Mutations in a minibinder against a Sulfolobaceae peptidase A2 domain-containing protein

Target sequence: MSKERKNTDILVFPFSEIFGNKVPLIDIFIECPSIGSMIKMKGLIDTGSRYTLLDEEKALYCFNNLDSRYHDLAVINGALTKRYLIKIKLGNSELDVPVSLFSLHSLSLPVVPEIILGREDFLEKFIVTLYKSHFITIYLD

Starting binder sequence: MSKKAQKQAELMRILMIAEPTAKKAKTNGRLRGLGEEAERVLLAIFRAVNRGDDARVEELIAEQREVRARILASLN

Backbone model:
């Protein structure tokens, strides 16, 4: 039996409404070797972030030896920070994305995104459109 | 513009019209039920698009148009 999905050229997500704020969250999947599968995450579309930031607690849950995925160093908020290469699935597209770990739960928001999707390592790989604060589209190759 | 890109642009135009109509109806006490139905169909369109089910997208767009027409008729 086949679990193969039909080819998709576009993804569409509604904005999430969180305590009266419209937040551009999309569904993505990341590899999670500790459970032997991909896991679904809510990712924030953030054009103000150069790099992609993965929640540190989620990363520690999924990866036993993150150092083996070391990619490079980047300056993030004035600090020299390691980036790690992880596999992300968006629709039918799989890509390796460098991520830095960040304590996203330290934000004072009641709901914290699990990953912040940055410009250079994620957003520039796609055409991403925000239709006001109604929905997000992502055009896949 | 390719035929694929033209279809995608048409889909986006349809969704941009449908979403505000559904939202407006949901906040209208008399039309709340139709507004909720329109929202359910709209979300189903998103899911069908995201799994690449083009035939289902076409069916759901037809449903969306019918629900929208009922909402607009009730606003007059």

The target is a peptidase A2 domain-containing protein from Sulfolobaceae, or possibly one domain of it, and the binder is a helical protein of 76 residues. Nothing here is measured in a lab: both the structures and the effects of mutations are computed predictions.

The site consists mostly of β-strands, with their neighbouring loops. It includes the target stretch from D9 to P14 and a segment rich in aromatic residues, from Y131 to Y139. The binder meets it with helices 1 and 2. Each mutant is made from, and compared with, the best design so far, called the parent sequence.

1. L15M leaves predicted affinity about the same. In helix 1, binder L15 rests against target F135. Methionine keeps that contact and also reaches target V12, while binder M12 loses touch with target Y131. Both side chains are nonpolar and similar in size, which probably makes them interchangeable here. L15 stays.

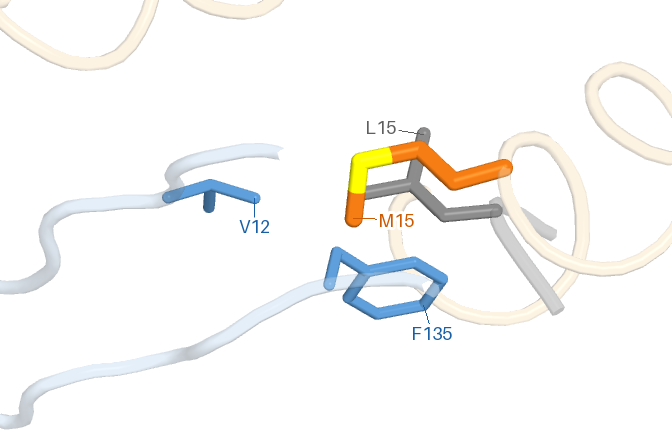
L15M beside target V12 and F135, with the old side chain in gray, the new one in orange and target residues in blue. Throughout, dashed lines are the polar contacts of just the one model drawn; the description keeps to bonds found in a majority of the models.

2. M16F has a neutral predicted effect. Binder M16, in helix 1, lies against target Y131 and F135, and phenylalanine meets the same rings. Binder M12 again loses its contact with target Y131. There seems to be room for an aromatic side chain, but it finds no new partner, and the parent sequence keeps M16.

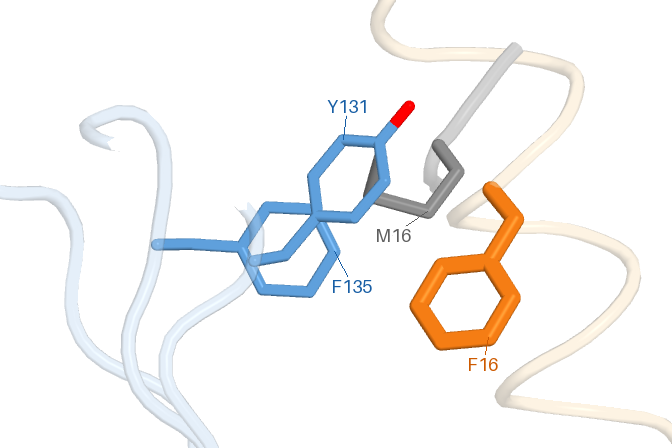
M16F with target Y131 and F135.

3. With L15W and E19T together, the modelled interface deteriorates. In the parent sequence, binder L15 contacts target F135 and binder E19 forms a hydrogen bond with target H134. The mutant cannot be placed reliably on the target, so its contacts are unknown. Tryptophan may be too bulky, or threonine may sit poorly in helix 1, but the two effects cannot be separated. Neither mutation is kept.

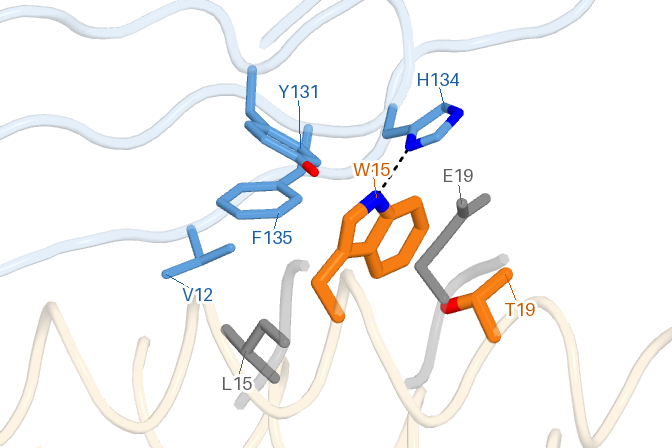
L15W and E19T with target V12, Y131, H134 and F135.

4. V49I makes no appreciable difference to predicted affinity. Binder V49, in helix 2, only grazes target T8, I10 and V12. Isoleucine, larger by one carbon, makes fuller contact with target V12. The position appears to accept either branched nonpolar residue, with no evident benefit from the added packing, so V49 remains.

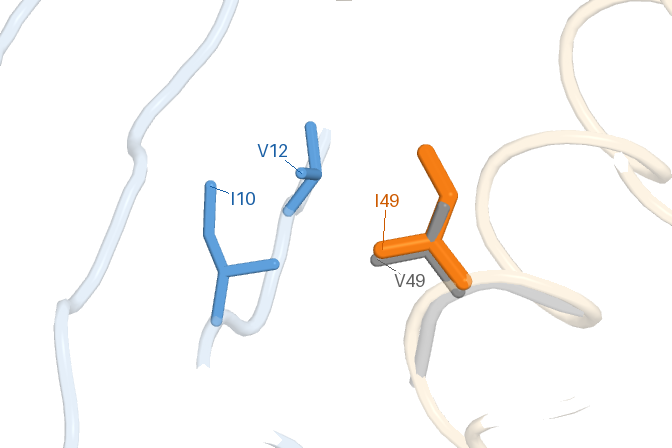
V49I with target I10 and V12.

5. The predicted effect of Q8V with L15Q is negative. Before the change, binder Q8 leans on target Y139 and binder L15 on target F135; afterwards there is no dependable binding arrangement to inspect. A polar amide is plausibly a poor replacement for leucine against a phenyl ring, and valine is both shorter than glutamine and less favorable in a helix. Either mutation could be responsible, and both are dropped.

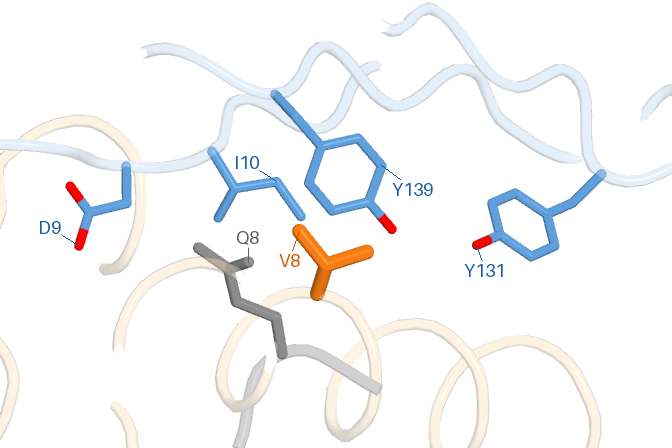
Q8V, with the mutant laid onto the pose of the parent sequence, near target D9, I10, Y131 and Y139.

6. N50M lowers predicted affinity. Binder N50, in helix 2, sits against target L11 and hydrogen-bonds to the backbone of target V12. Methionine has no amide with which to reproduce that bond. The mutant's position on the target is uncertain, so the explanation is an inference: a short polar side chain engaging the strand backbone may help hold helix 2 in place. N50 is retained.

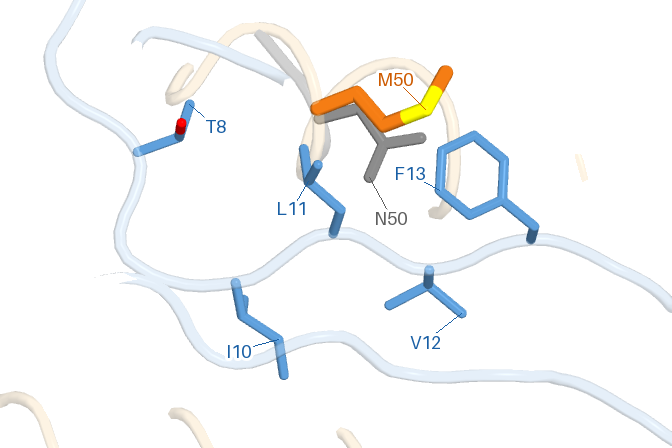
N50M, superimposed on the pose of the parent sequence, with target T8, I10, L11, V12 and F13.

7. K23E improves the modelled interface. Binder K23, in helix 1, places a positive charge close to target K22. Glutamate makes no persistent target contact in this mutant, so relief of repulsion is the likeliest reason for the gain. Packing also shifts elsewhere: binder L15 reaches target V12, binder L43 reaches target P14, and binder F46 adds target F13. Meanwhile, binder M12 parts from target Y131 and binder M16 from target F135. This mutant becomes the parent sequence.

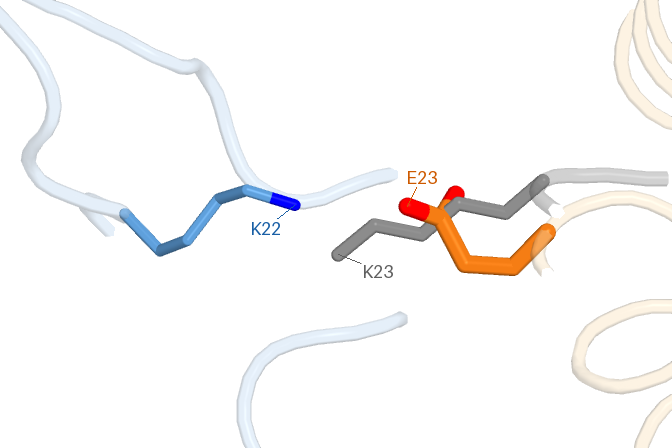
K23E with target K22.

8. P20D gives much higher predicted affinity. Binder P20, in helix 1, has no lasting contact with the target. Aspartate lies against target Y131, hydrogen-bonds to it, and forms a salt bridge with target K132. Binder M16 regains target F135, although binder E19 loses its hydrogen bond to target H134. The carboxylate seems well matched to the adjacent tyrosine and lysine, and removing a proline from within a helix may also help. P20D is carried forward alongside K23E.

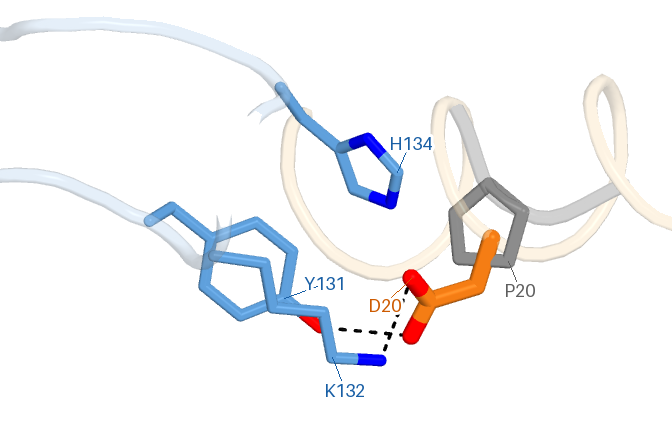
P20D with target Y131, K132 and H134.

9. V49S has a strongly negative predicted effect. In the current parent sequence, binder V49 is in contact with target I10, whereas serine only brushes target T8. A small polar residue probably leaves this nonpolar part of the strand poorly covered. Together with the neutral isoleucine of mutant 4, this suggests that the position needs hydrophobic bulk and that valine supplies enough. V49 is kept.

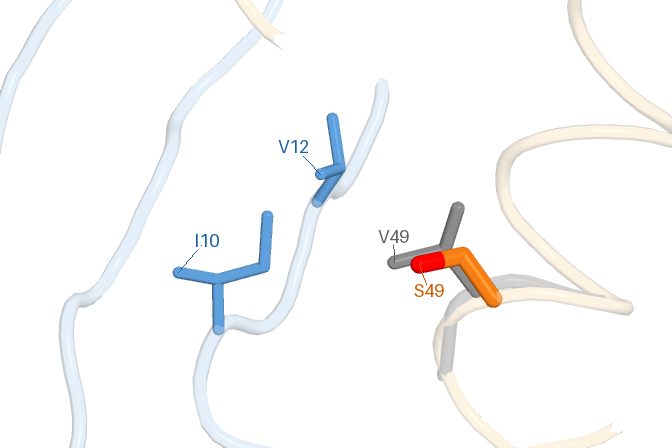
V49S with target I10 and V12.

10. Predicted affinity is lower with L11D. Binder L11, in helix 1, makes only glancing contact with target I10, and aspartate holds no regular contact at all. Binder M12 now meets target I10, while binder L15 loses target V12. An acid may be unwelcome beside the nonpolar target I10, or it may unsettle the neighbouring packing. The mutation is discarded.

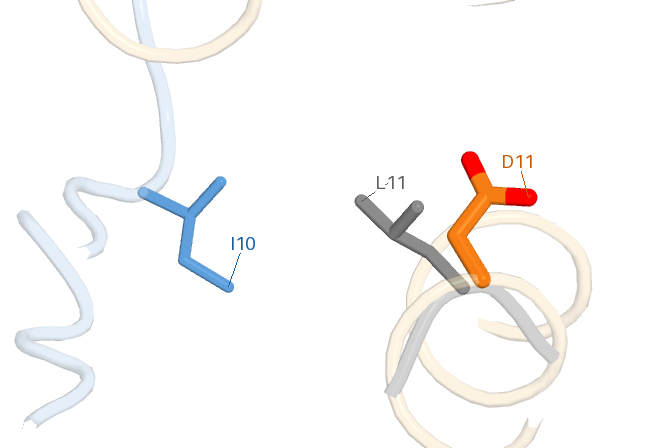
L11D with target I10.

11. D20Q causes the modelled interface to deteriorate. Glutamine preserves the hydrogen bond to target Y131 but gives up the packing against that ring and the salt bridge with target K132. Binder E19 recovers its hydrogen bond to target H134, and binder M16 loses target F135. Since glutamine also avoids the helix disruption of proline, the result suggests that aspartate's charge and short reach matter in themselves. D20 stays.

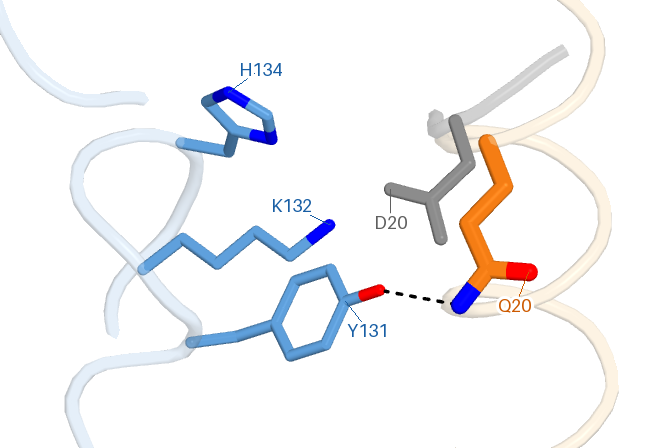
D20Q with target Y131, K132 and H134.

12. K4R combined with N50D makes predicted affinity much lower. In the parent sequence, binder K4 lies along target D9 and forms salt bridges with target D9 and D141, while binder N50 bonds to the backbone of target V12. The mutant has no trustworthy placement. Arginine preserves the positive charge, whereas aspartate cannot donate a hydrogen bond as asparagine does. That makes N50D the more likely cause, in line with mutant 6, but the pair does not isolate it. Neither is adopted.

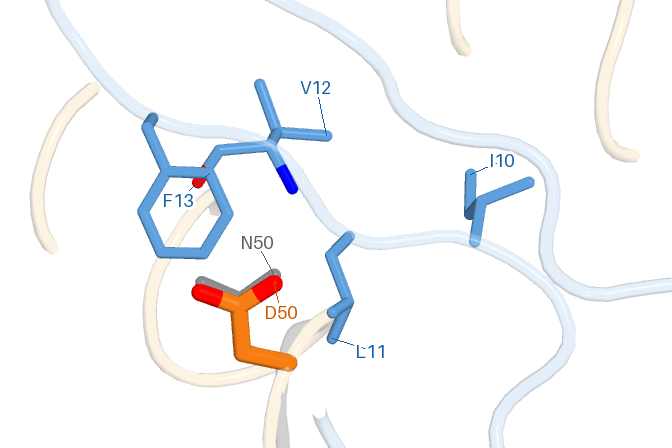
N50D, with the mutant laid onto the pose of the parent sequence, near target I10, L11, V12 and F13.

13. D54Y leaves the modelled interface about as good as before. Binder D54, in helix 3, has no consistent partner on the target, and even the much larger tyrosine only skims target I10. The position is probably too peripheral for this exchange to matter. The parent sequence is unchanged.

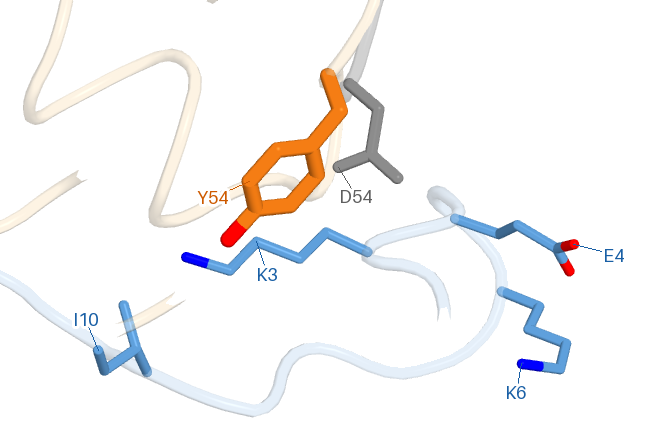
D54Y with target K3, E4, K6 and I10.

14. With K4A and F46I, the modelled interface deteriorates sharply. Alanine loses the salt bridges that binder K4 makes with target D9 and D141. In helix 2, binder F46 spans target V12, F13, P14 and F135, and isoleucine keeps all of these except F13. Elsewhere, binder L15 loses target V12, and binder D20 loses both its packing and its hydrogen bond with target Y131. New contacts appear from binder M12 to target Y131 and from binder M16 and E19 to target H134, but evidently do not compensate. Lost charge pairing and a smaller hydrophobic side chain could both contribute, in unknown shares. K4 and F46 remain.

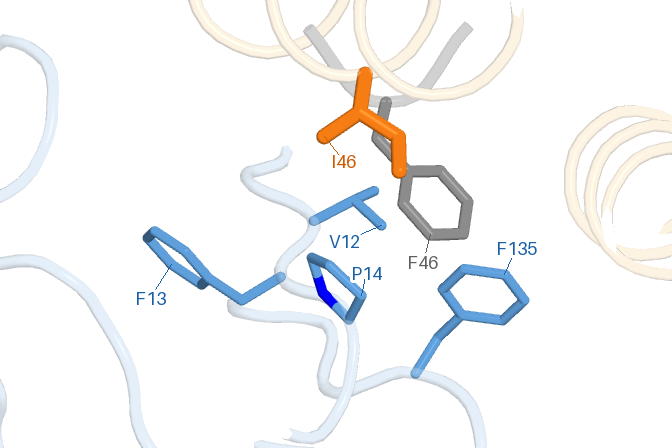
F46I with target V12, F13, P14 and F135.

15. L11K has a negative predicted effect. Like leucine, lysine only grazes target I10, and it brushes target D9 without forming a salt bridge. Binder Q8 gains contact with target D9, and binder M12 with target F135, so the contacts do not explain the decline. Because aspartate also fares worse here, the position seems to prefer a nonpolar residue to either charge. L11 is retained.

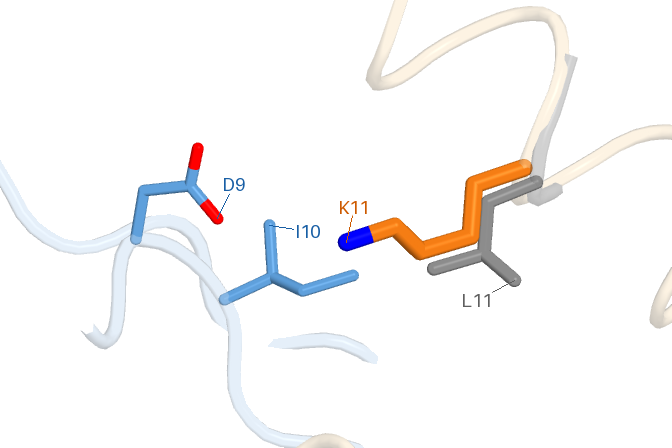
L11K with target D9 and I10.

16. Predicted affinity is essentially unchanged by E23Y. In the current parent sequence, binder E23 hydrogen-bonds to target H134. Tyrosine rests against that histidine instead, and binder Q8 loses a contact with target I10. Ring packing may make up for the lost bond, and a negative charge appears dispensable here. E23 stays.

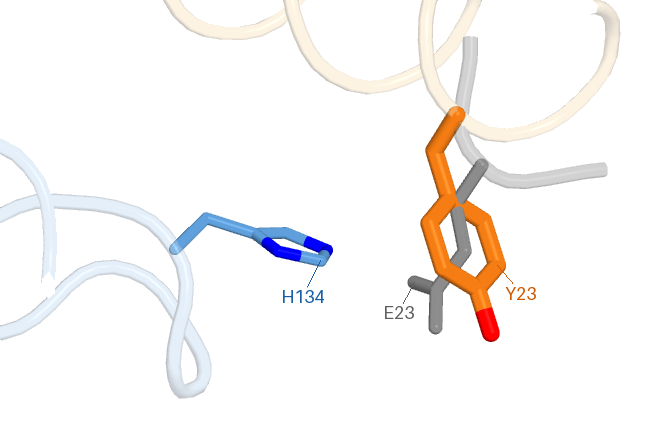
E23Y with target H134.

17. E23H is neutral in its predicted effect. Histidine likewise trades the hydrogen bond to target H134 for packing against it. Glutamate, tyrosine and histidine thus perform alike, which supports the idea that the gain in mutant 7 comes mainly from removing a positive charge near target K22. The parent sequence again keeps E23.

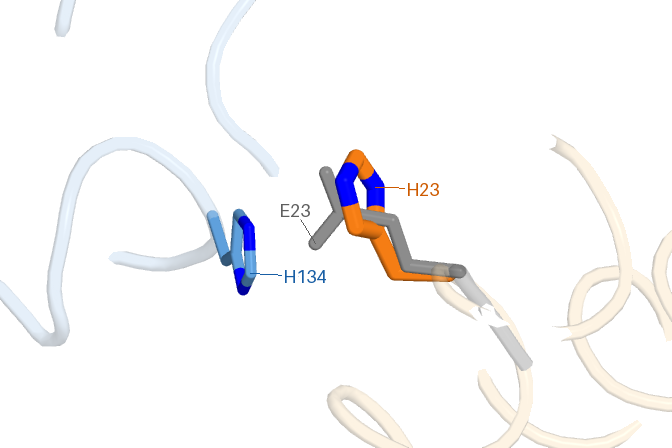
E23H with target H134.

18. M12F together with E19S has a positive predicted effect. Binder M12, in helix 1, contacts target T137, and phenylalanine covers target F135 as well. Binder E19 lies against target H134 and F135; serine keeps those contacts and adds a hydrogen bond to the histidine. Binder Q8 loses target I10, and binder M16 loses target F135. The aromatic packing and the compact hydrogen-bonding side chain are both plausible sources of the gain, but neither is tested alone. Both enter the parent sequence.

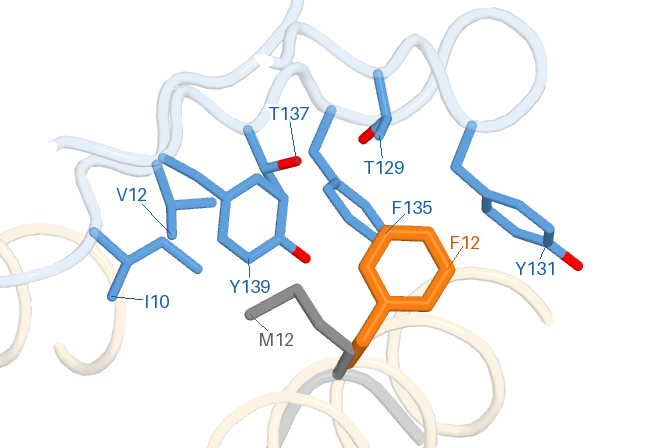
M12F with target I10, V12, T129, Y131, F135, T137 and Y139.

19. L43E leaves predicted affinity about level. Binder L43, in helix 2, touches target P14, and glutamate does the same. Its methylene groups may supply enough packing while the carboxylate stays exposed to water. With no advantage to the mutation, L43 is kept.

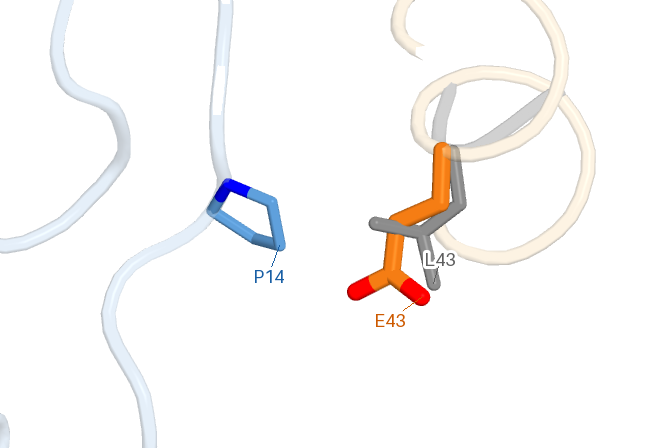
L43E with target P14.

The best design overall is mutant 18, which differs from the start by M12F, E19S, P20D and K23E. Its predicted affinity is much higher than that of the starting binder, and its interface is modelled with confidence.

Final binder sequence: MSKKAQKQAELFRILMIASDTAEKAKTNGRLRGLGEEAERVLLAIFRAVNRGDDARVEELIAEQREVRARILASLN

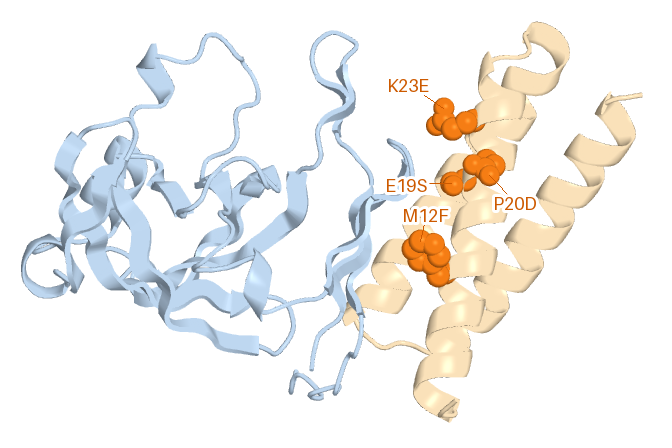
The whole final complex, with the target in pale blue, the binder in pale orange and the side chains that differ from the start as orange spheres.

The predictions favor a binder that covers the target's strands with nonpolar side chains. In the final design, binder F46 spans target V12, F13, P14 and F135, and binder L15 meets target V12 and F135. Binder F12 covers target F135 and T137, with binder M16 against target Y131. Methionine at binder position 15 and phenylalanine at 16 are tolerated in the starting background. Near target I10, the predictions prefer leucine at binder position 11 and valine or isoleucine at 49, even though their contacts can look marginal.

Around this core, the predictions favor specific polar partners. The clearest are aspartate at binder position 20, facing target Y131 and K132, and asparagine at 50, bonded to the backbone of target V12. Binder K4 pairs with target D9 and binder S19 bonds to target H134, though these positions are varied only in double mutants. Binder E23 forms a salt bridge with target K22 in the final model, yet the main need there seems to be the absence of a positive charge. Binder positions 43 and 54 tolerate the substitutions tried.

The predictions argue against proline or glutamine at binder position 20, lysine at 23, either charge at 11, serine at 49 and methionine at 50. They also disfavor the pairs L15W with E19T, Q8V with L15Q, K4R with N50D, and K4A with F46I, without showing which member of each pair is responsible.